The starting design was a 63-residue minibinder against a macro domain-containing protein from Anaerolineaceae. All structures and changes in binding described here come from computation, with nothing measured.

Target sequence: MSQCIRSTNLSPQASLEICQGDITLEAVDAVVNAANAHLIHGGGVAAAIARRAGLPLDKESREWVQQHGPVTHTAPALTSAGAMPARYVIHAVGPIWGEGSEEPRLAETIHAVLALASQNGFASLAFPAISTGIYGFPKQLAAPIFFNTIQSYFTAEPESSIKLVRIVLYDQATLDAFLGEFDRWTANR

Starting binder sequence: VQEYVKAVADYVDVDESEIEFLSYDIKPDSRDPKIIYVLVKFYYDGEEYELGFDYEEVLEKYG

This is the structural model for those sequences.
């Protein structure tokens, strides 16, 4: 079970939480996967999600790419969550650090996930720290992009179905970076 | 081949005898060519599946 360490209101109806734990155990409407474009869940949080969800998620992933082509950072994919307690997985493809335009692309990725979740009427959603693993996005830079993009979404979309956004972080270094940037972010807004 | 069947059986959490190996393909990631996947096709419980694994991890763990 994850433990939520920080929280704040995004709107009168919606909150943001920063949690430590295993994202594959989240009982939310959607878990966000830090995916690659072809939904080959071979490493990192993607492998953990795919292993916990089981074969149905892998089968749906292949079918999605066959039908729609590779996932883009503005058009995430949706599958069932298989054996995970979540109902769905949103597969998001974040930027690779060094490719250029990484900061606006990360913001676009997070926004597209929120938009897809809201379009599907989801009330709760859990993000990993997209792009900060193998893709190398610096954690201290990624954190405020998450916070700003998530807040801006709820400011622009007060009718969204989403009531809870969690950022669920497993490793201590990522958690410490997000907590530190969260405290700076809340102090300065 | 044996390493791929072992990886699939471990993933599905079943005995290797329940896995019917069909084929494999080795592909770099479309965006980062340093990342190599092995895509393994197999039958299990009357259905065909395809799983992707990190290629070097499979060789280290099961090879």
């Amino acid at each position: 079970m994850s433990q939520c360490i920080r929280s704040t209101n995004l709107s009168p109806q919606a909150s943001l939480e920063i949690c430590q734990g295993d994202i594959t155990l989240e009982a939310v409407d959607a878990v966000v996967n830090a995916a690659n474009a072809h939904l080959i869940h071979g490493g990192g949080v993607a492998a953990a999600i795919a292993r916990r969800a089981g074969l149905p998620l892998d089968k749906e992933s292949r079918e999605w790419v066959q039908q729609h082509g590779p996932v883009t950072h503005t058009a995430p994919a949706l599958t069932s969550a298989g054996a995970m307690p979540a109902r769905y997985v949103i597969h998001a493809v974040g930027p690779i650090w060094g490719e250029g335009s990484e900061e606006p692309r990360l913001a676009e990725t997070i926004h597209a996930v929120l938009a897809l979740a809201s379009q599907n009427g989801f009330a709760s959603l859990a993000f990993p720290a997209i792009s900060t693993g193998i893709y190398g996005f610096p954690k201290q830079l990624a954190a405020p992009i998450f916070f700003n993009t998530i807040q801006s979404y709820f400011t622009a979309e007060p009718e969204s179905s989403i009531k809870l956004v969690r950022i669920v972080l497993y490793d201590q270094a990522t958690l410490d970076a997000f907590l530190g940037e969260f405290d700076r972010w809340t102090a300065n807004r | 081949v044996q390493e791929y069947v072992k990886a699939v059986a471990d993933y599905v959490d079943v005995d290797e005898s329940e896995i019917e190996f069909l084929s494999y393909d080795i592909k770099p990631d479309s965006r980062d060519p340093k990342i190599i996947y092995v895509l393994v096709k197999f039958y299990y419980d009357g259905e065909e599946y395809e799983l992707g694994f990190d290629y070097e991890e499979v060789l280290e763990k099961y090879g």

The binder's first helix lay against a helical part of the target, with binder D10 forming a salt bridge to target R51 and binder Y11 resting on A50, R51 and L55. Binder V12, Y44, Y49 and L51 also gathered around target L55. The binder's second and third strands met the target loop containing I40 and G42, while a binder loop carrying S30, R31 and I35 reached target H38, I96, E99 and I134.

Each variant was built on the best design so far, called the reference, and compared with it.

## Alanine at 39

L39->A was expected to hurt binding. In the binder's second strand, L39 had rested against target I40, and with alanine there the complex could not be modelled with confidence. A methyl group was probably too short to maintain that hydrophobic contact.

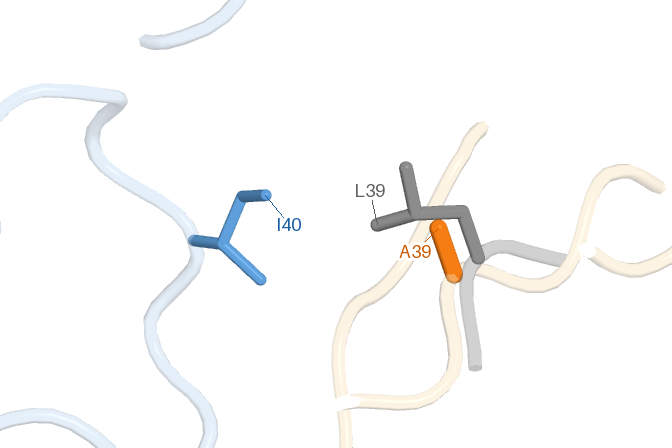
L39->A beside target I40, with the old side chain in gray, the new one in orange and target residues in blue. Each close-up shows one of several predicted models, with close polar atoms joined by dashes; some don't hold up in repeat predictions, and the text doesn't count them.

## Isoleucine at 39

With L39->I, predicted affinity stayed about level. Isoleucine met target I40 as leucine had. Taken with the alanine variant, this suggested that the position needed hydrophobic bulk but tolerated a different branching pattern. The reference kept L39.

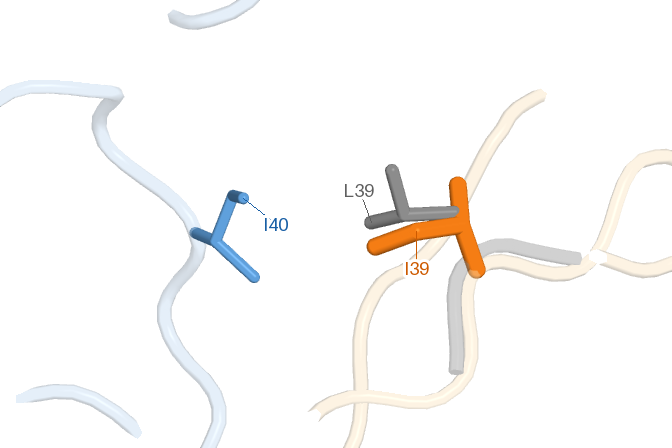
L39->I next to target I40.

## Positions 11 and 50

Y11->Q + E50->L was expected to reduce affinity sharply, and the variant had no reliable bound structure. Binder Y11 had covered target A50, R51 and L55 and made hydrogen bonds to D58 and the backbone of A50. Binder E50, in the third strand, had leaned on target R62. Loss of the broad aromatic ring was a plausible cause, although this variant could not separate the two replacements.

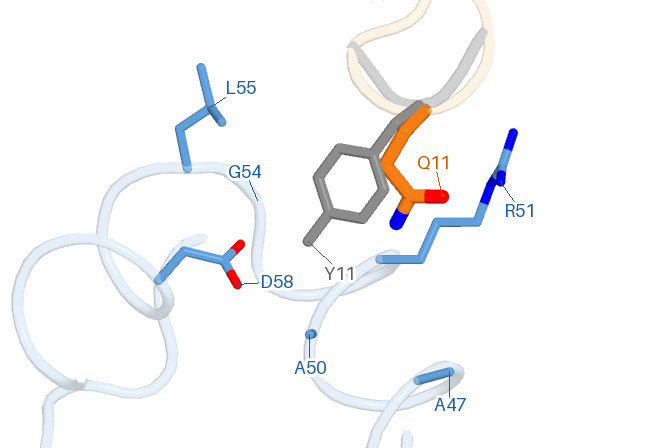
Y11->Q, superimposed on the reference pose, with target A47, A50, R51, G54, L55 and D58.

## Methionine at 50

E50->M made little difference to predicted affinity. Methionine lay against target R62 just as glutamate had, so a negative charge appeared unnecessary here. That shifted suspicion for the previous result toward position 11, without clearing leucine at 50. The starting design remained the reference.

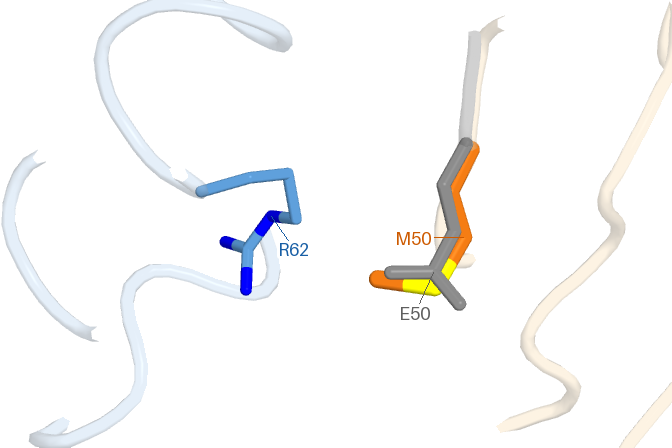
E50->M alongside target R62.

## Arginine at 54

Predicted affinity fell steeply with D54->R. Binder D54, in the third strand, had shared a backbone-to-backbone hydrogen bond with target G42. Arginine could in principle make the same bond, yet no dependable pose emerged. Its long, positively charged side chain may have been hard to accommodate so close to the target loop.

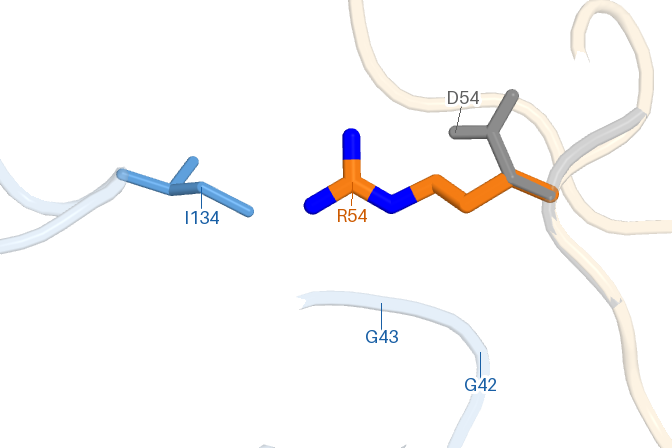
D54->R, overlaid on the reference pose, near target G42, G43 and I134.

## Positions 31 and 63

R31->S + G63->N was expected neither to help nor to hurt. In the binder loop, serine retained the contact with target I96 but gave up arginine's salt bridge to E99 and its hydrogen bond to the G94 backbone. Position 63 had no consistent target contact with either residue.

Elsewhere, binder D29 gained a hydrogen bond to target Y135 and binder Y49 reached target K59, while binder S30 lost its bond to target H38. These shifts may have balanced out, or arginine's polar contacts may have been worth little. Neither replacement was kept.

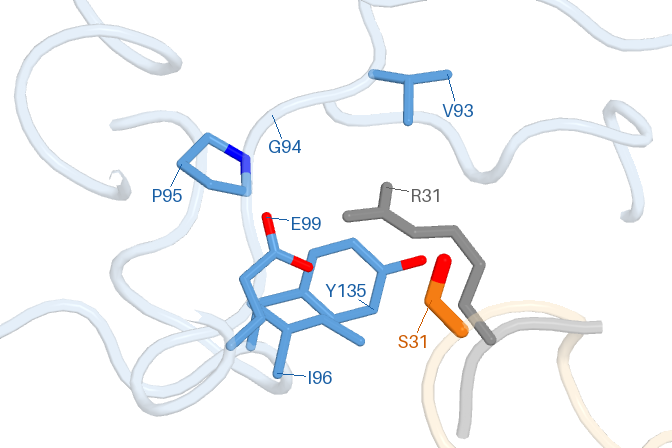
R31->S among target V93, G94, P95, I96, E99 and Y135.

## Methionine at 12

V12->M was expected to reduce affinity. Both residues touched target L55 from the binder's first helix, but with methionine, binder Y44 lost its own contact with L55 and binder S30 lost its hydrogen bond to target H38. The longer side chain may have crowded the group around L55 and nudged the binder out of position.

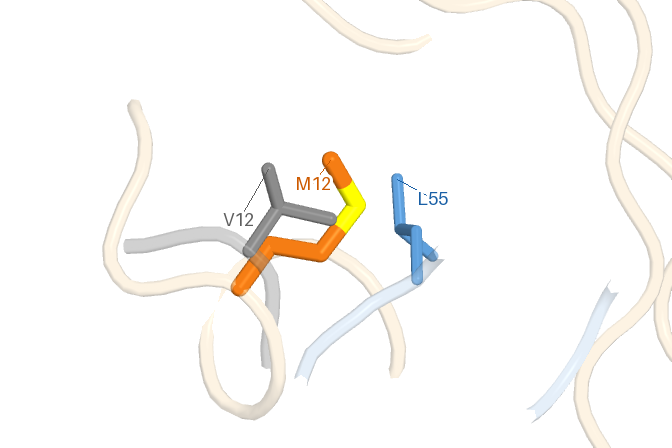
V12->M against target L55.

## Positions 11 and 49

Predicted affinity rose with Y11->W + Y49->H. Tryptophan still covered target A50, R51 and L55 and extended onto G54, though both of tyrosine's hydrogen bonds disappeared. Histidine, in the third strand, preserved Y49's contact with target L55. Binder V12 no longer touched L55, and binder E47 lost a salt bridge to target K59.

Glycine leaves an open patch on a protein surface, where a large flat ring could plausibly gain enough packing to outweigh lost polar contacts. The gain nevertheless belonged to the pair, since neither replacement was tried alone. This variant became the reference.

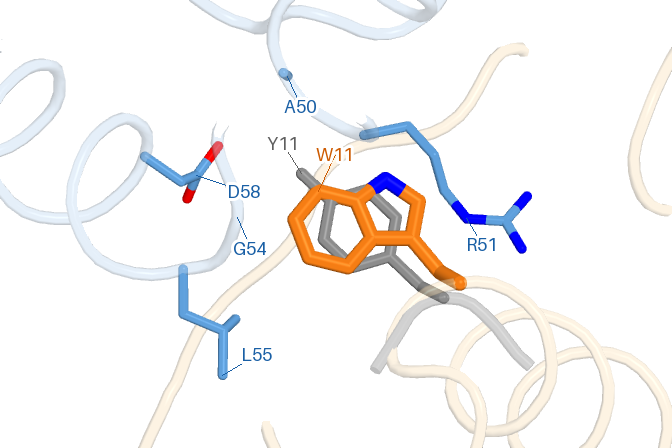
Y11->W with target A50, R51, G54, L55 and D58.

## Glutamine at 31

R31->Q left predicted affinity essentially unchanged. Glutamine kept the contact with target I96 and added packing and a hydrogen bond with Y135. It gave up the bonds to G94 and E99, but also removed a positive charge near target R105. As with serine, the E99 salt bridge seemed dispensable, perhaps because nearby repulsion offset some of its value. R31 stayed in the reference.

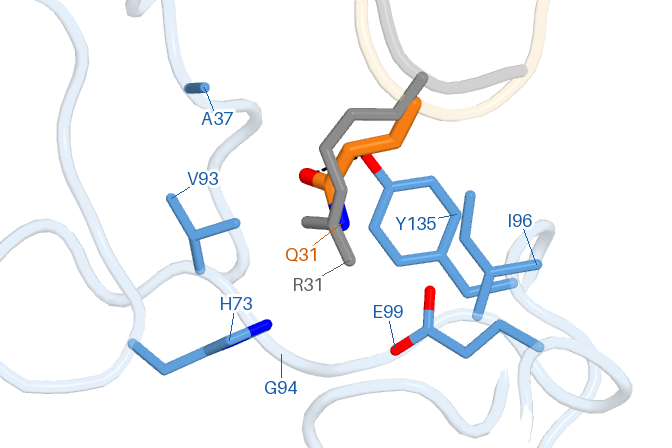
R31->Q with target A37, H73, V93, G94, I96, E99 and Y135.

## Phenylalanine at 51

L51->F was expected to hurt binding severely. Binder L51, in the third strand, had fitted against target L55 and D58, and the phenylalanine variant could not be placed on the target with confidence. Both side chains are hydrophobic, so the likely problem was a rigid ring too large for the space.

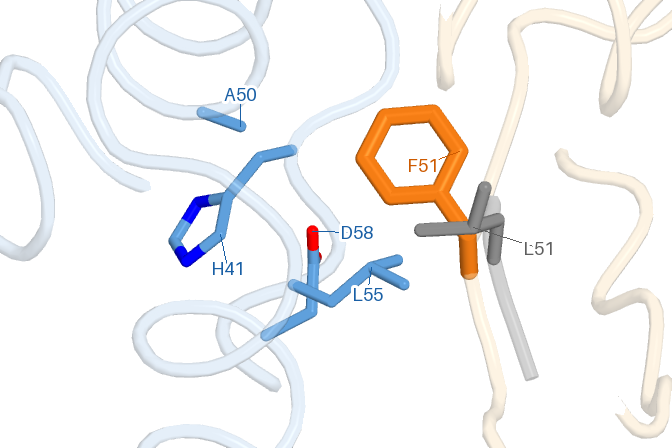
L51->F near target H41, A50, L55 and D58.

## Glutamine at 11

On its own, W11->Q lowered predicted affinity. Of the target residues that tryptophan had covered, glutamine touched only R51, leaving A50, G54 and L55. Binder V12 regained its contact with target L55, while binder E50 lost a backbone hydrogen bond to target R62. This single replacement supported the idea that position 11 benefited from a broad aromatic surface, and W11 was retained.

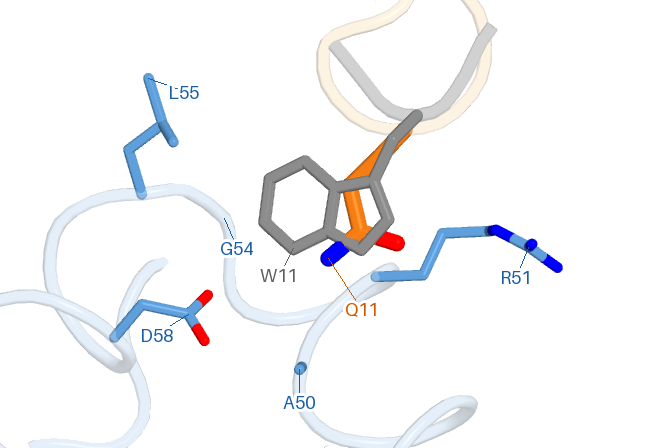
W11->Q facing target A50, R51, G54, L55 and D58.

## Leucine at 54

D54->L was expected to enhance affinity. The binder's backbone hydrogen bond with target G42 persisted in this variant, and the new side chain settled onto target G42, G43 and I134. These glycines and the isoleucine offered no charged partner, which may explain why a medium-sized hydrophobic residue fared better than either aspartate or arginine. L54 was carried into the reference.

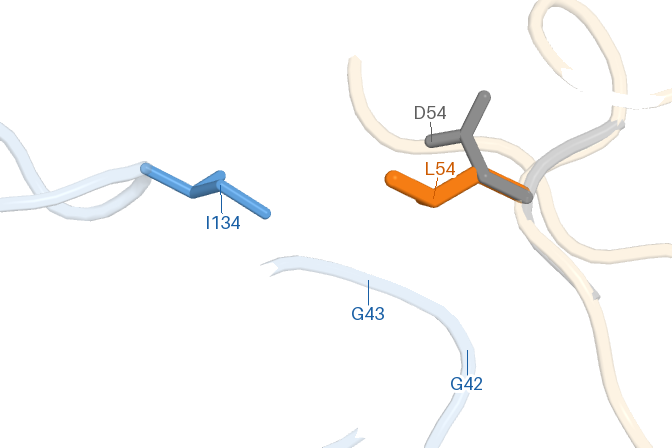
D54->L beside target G42, G43 and I134.

## Leucine at 32

Predicted affinity went up with D32->L. In the binder loop, aspartate had only grazed target I96, whereas leucine lay against both I96 and Y135. Binder I35 lost a contact with target Y135, but covering two largely nonpolar side chains with leucine apparently more than compensated. The variant became the new reference.

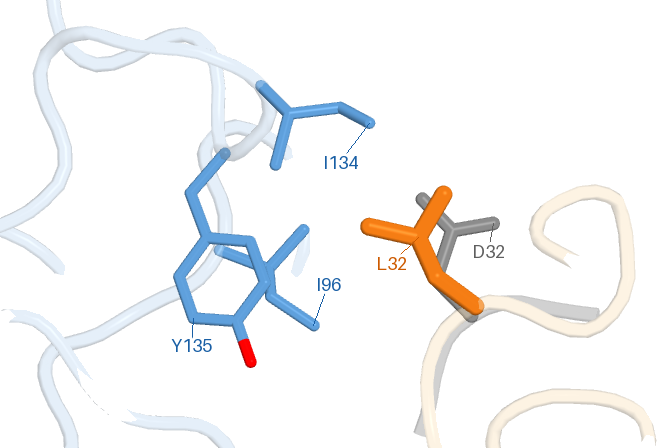
D32->L near target I96, I134 and Y135.

## Proline at 53

F53->P was expected to reduce affinity greatly, and it yielded no trustworthy pose. Binder F53 had made only marginal contact with target G42, so lost contacts did not explain the result. Proline lacks a backbone NH and fits poorly within strands. It may have distorted the third strand right beside L54, and losing the ring may also have unsettled the binder's fold.

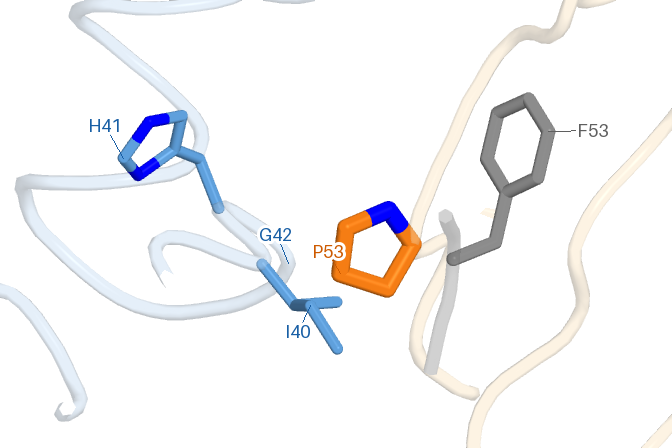
F53->P by target I40, H41 and G42.

## Tyrosine at 52

G52->Y brought a large fall in predicted affinity. Glycine, in the binder's third strand, had just brushed target I40, H41 and G42. Tyrosine made contact with I40, but binder L39 lost its hold on that residue and binder S30 lost its hydrogen bond to target H38. Binder E50 exchanged its backbone bond to target R62 for a salt bridge. Having no side chain had probably let the strand sit close to the target loop, a fit that the ring disrupted.

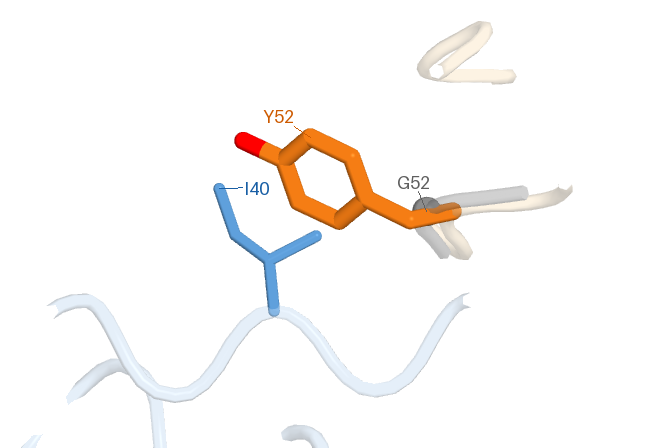
G52->Y against target I40.

## Asparagine at 32

L32->N was expected to hurt binding. Asparagine lost the contact with target Y135 and scarcely reached I96, much like the original aspartate. Because it is uncharged, the result suggested that leucine's advantage came from hydrophobic packing and not simply from removing a negative charge. The reference kept L32.

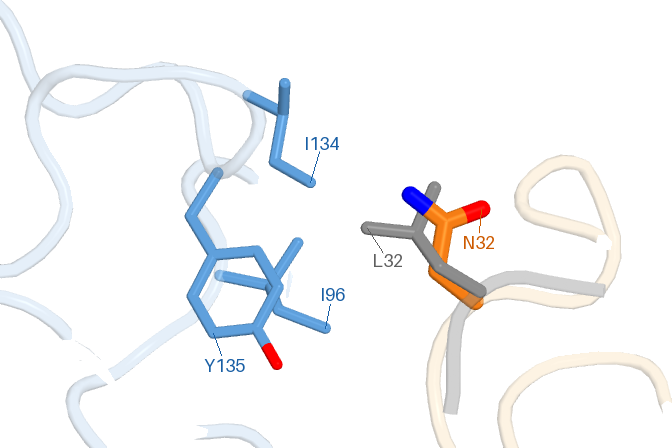
L32->N with target I96, I134 and Y135.

## The resulting design

The best design carried Y11->W + D32->L + Y49->H + D54->L. Its predicted affinity was far above that of the starting design, and its interface was modelled with confidence. In the final structure, binder L54 still lay on target G42 and G43, although its backbone hydrogen bond and its contact with I134 were no longer evident.

Final binder sequence: VQEYVKAVADWVDVDESEIEFLSYDIKPDSRLPKIIYVLVKFYYDGEEHELGFLYEEVLEKYG

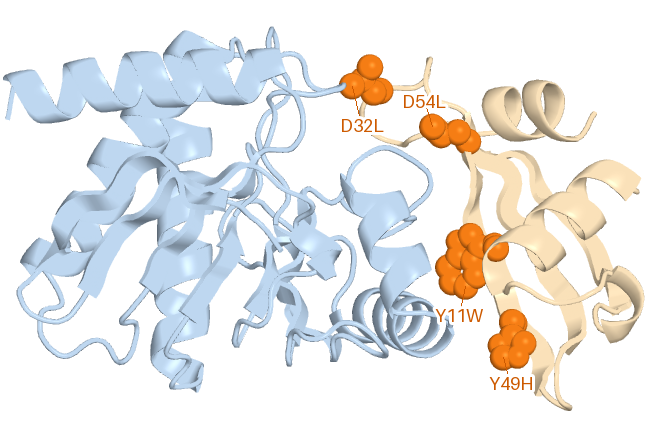
The whole final complex, with the target in pale blue, the binder in pale orange and the side chains that differ from the start as orange spheres.

## What the target wants

The predictions favored well-fitted nonpolar contacts in three areas. Over target A50, R51, G54 and L55, they favored a large aromatic residue at binder position 11, with tryptophan and H49 the best combination tried, alongside a compact valine at 12 and leucine at 51. Along the target loop from I40 to G43, they favored leucine or isoleucine at binder 39, glycine at 52 and leucine at 54. Against target I96 and Y135, they favored leucine at binder 32.

Binder positions 31 and 50 appeared able to give up their charges at little predicted cost. The choices to avoid were polar residues at 11 or 32, charged ones at 54, alanine at 39, proline at 53, and added bulk at 12, 51 or 52, where the fit seemed already close.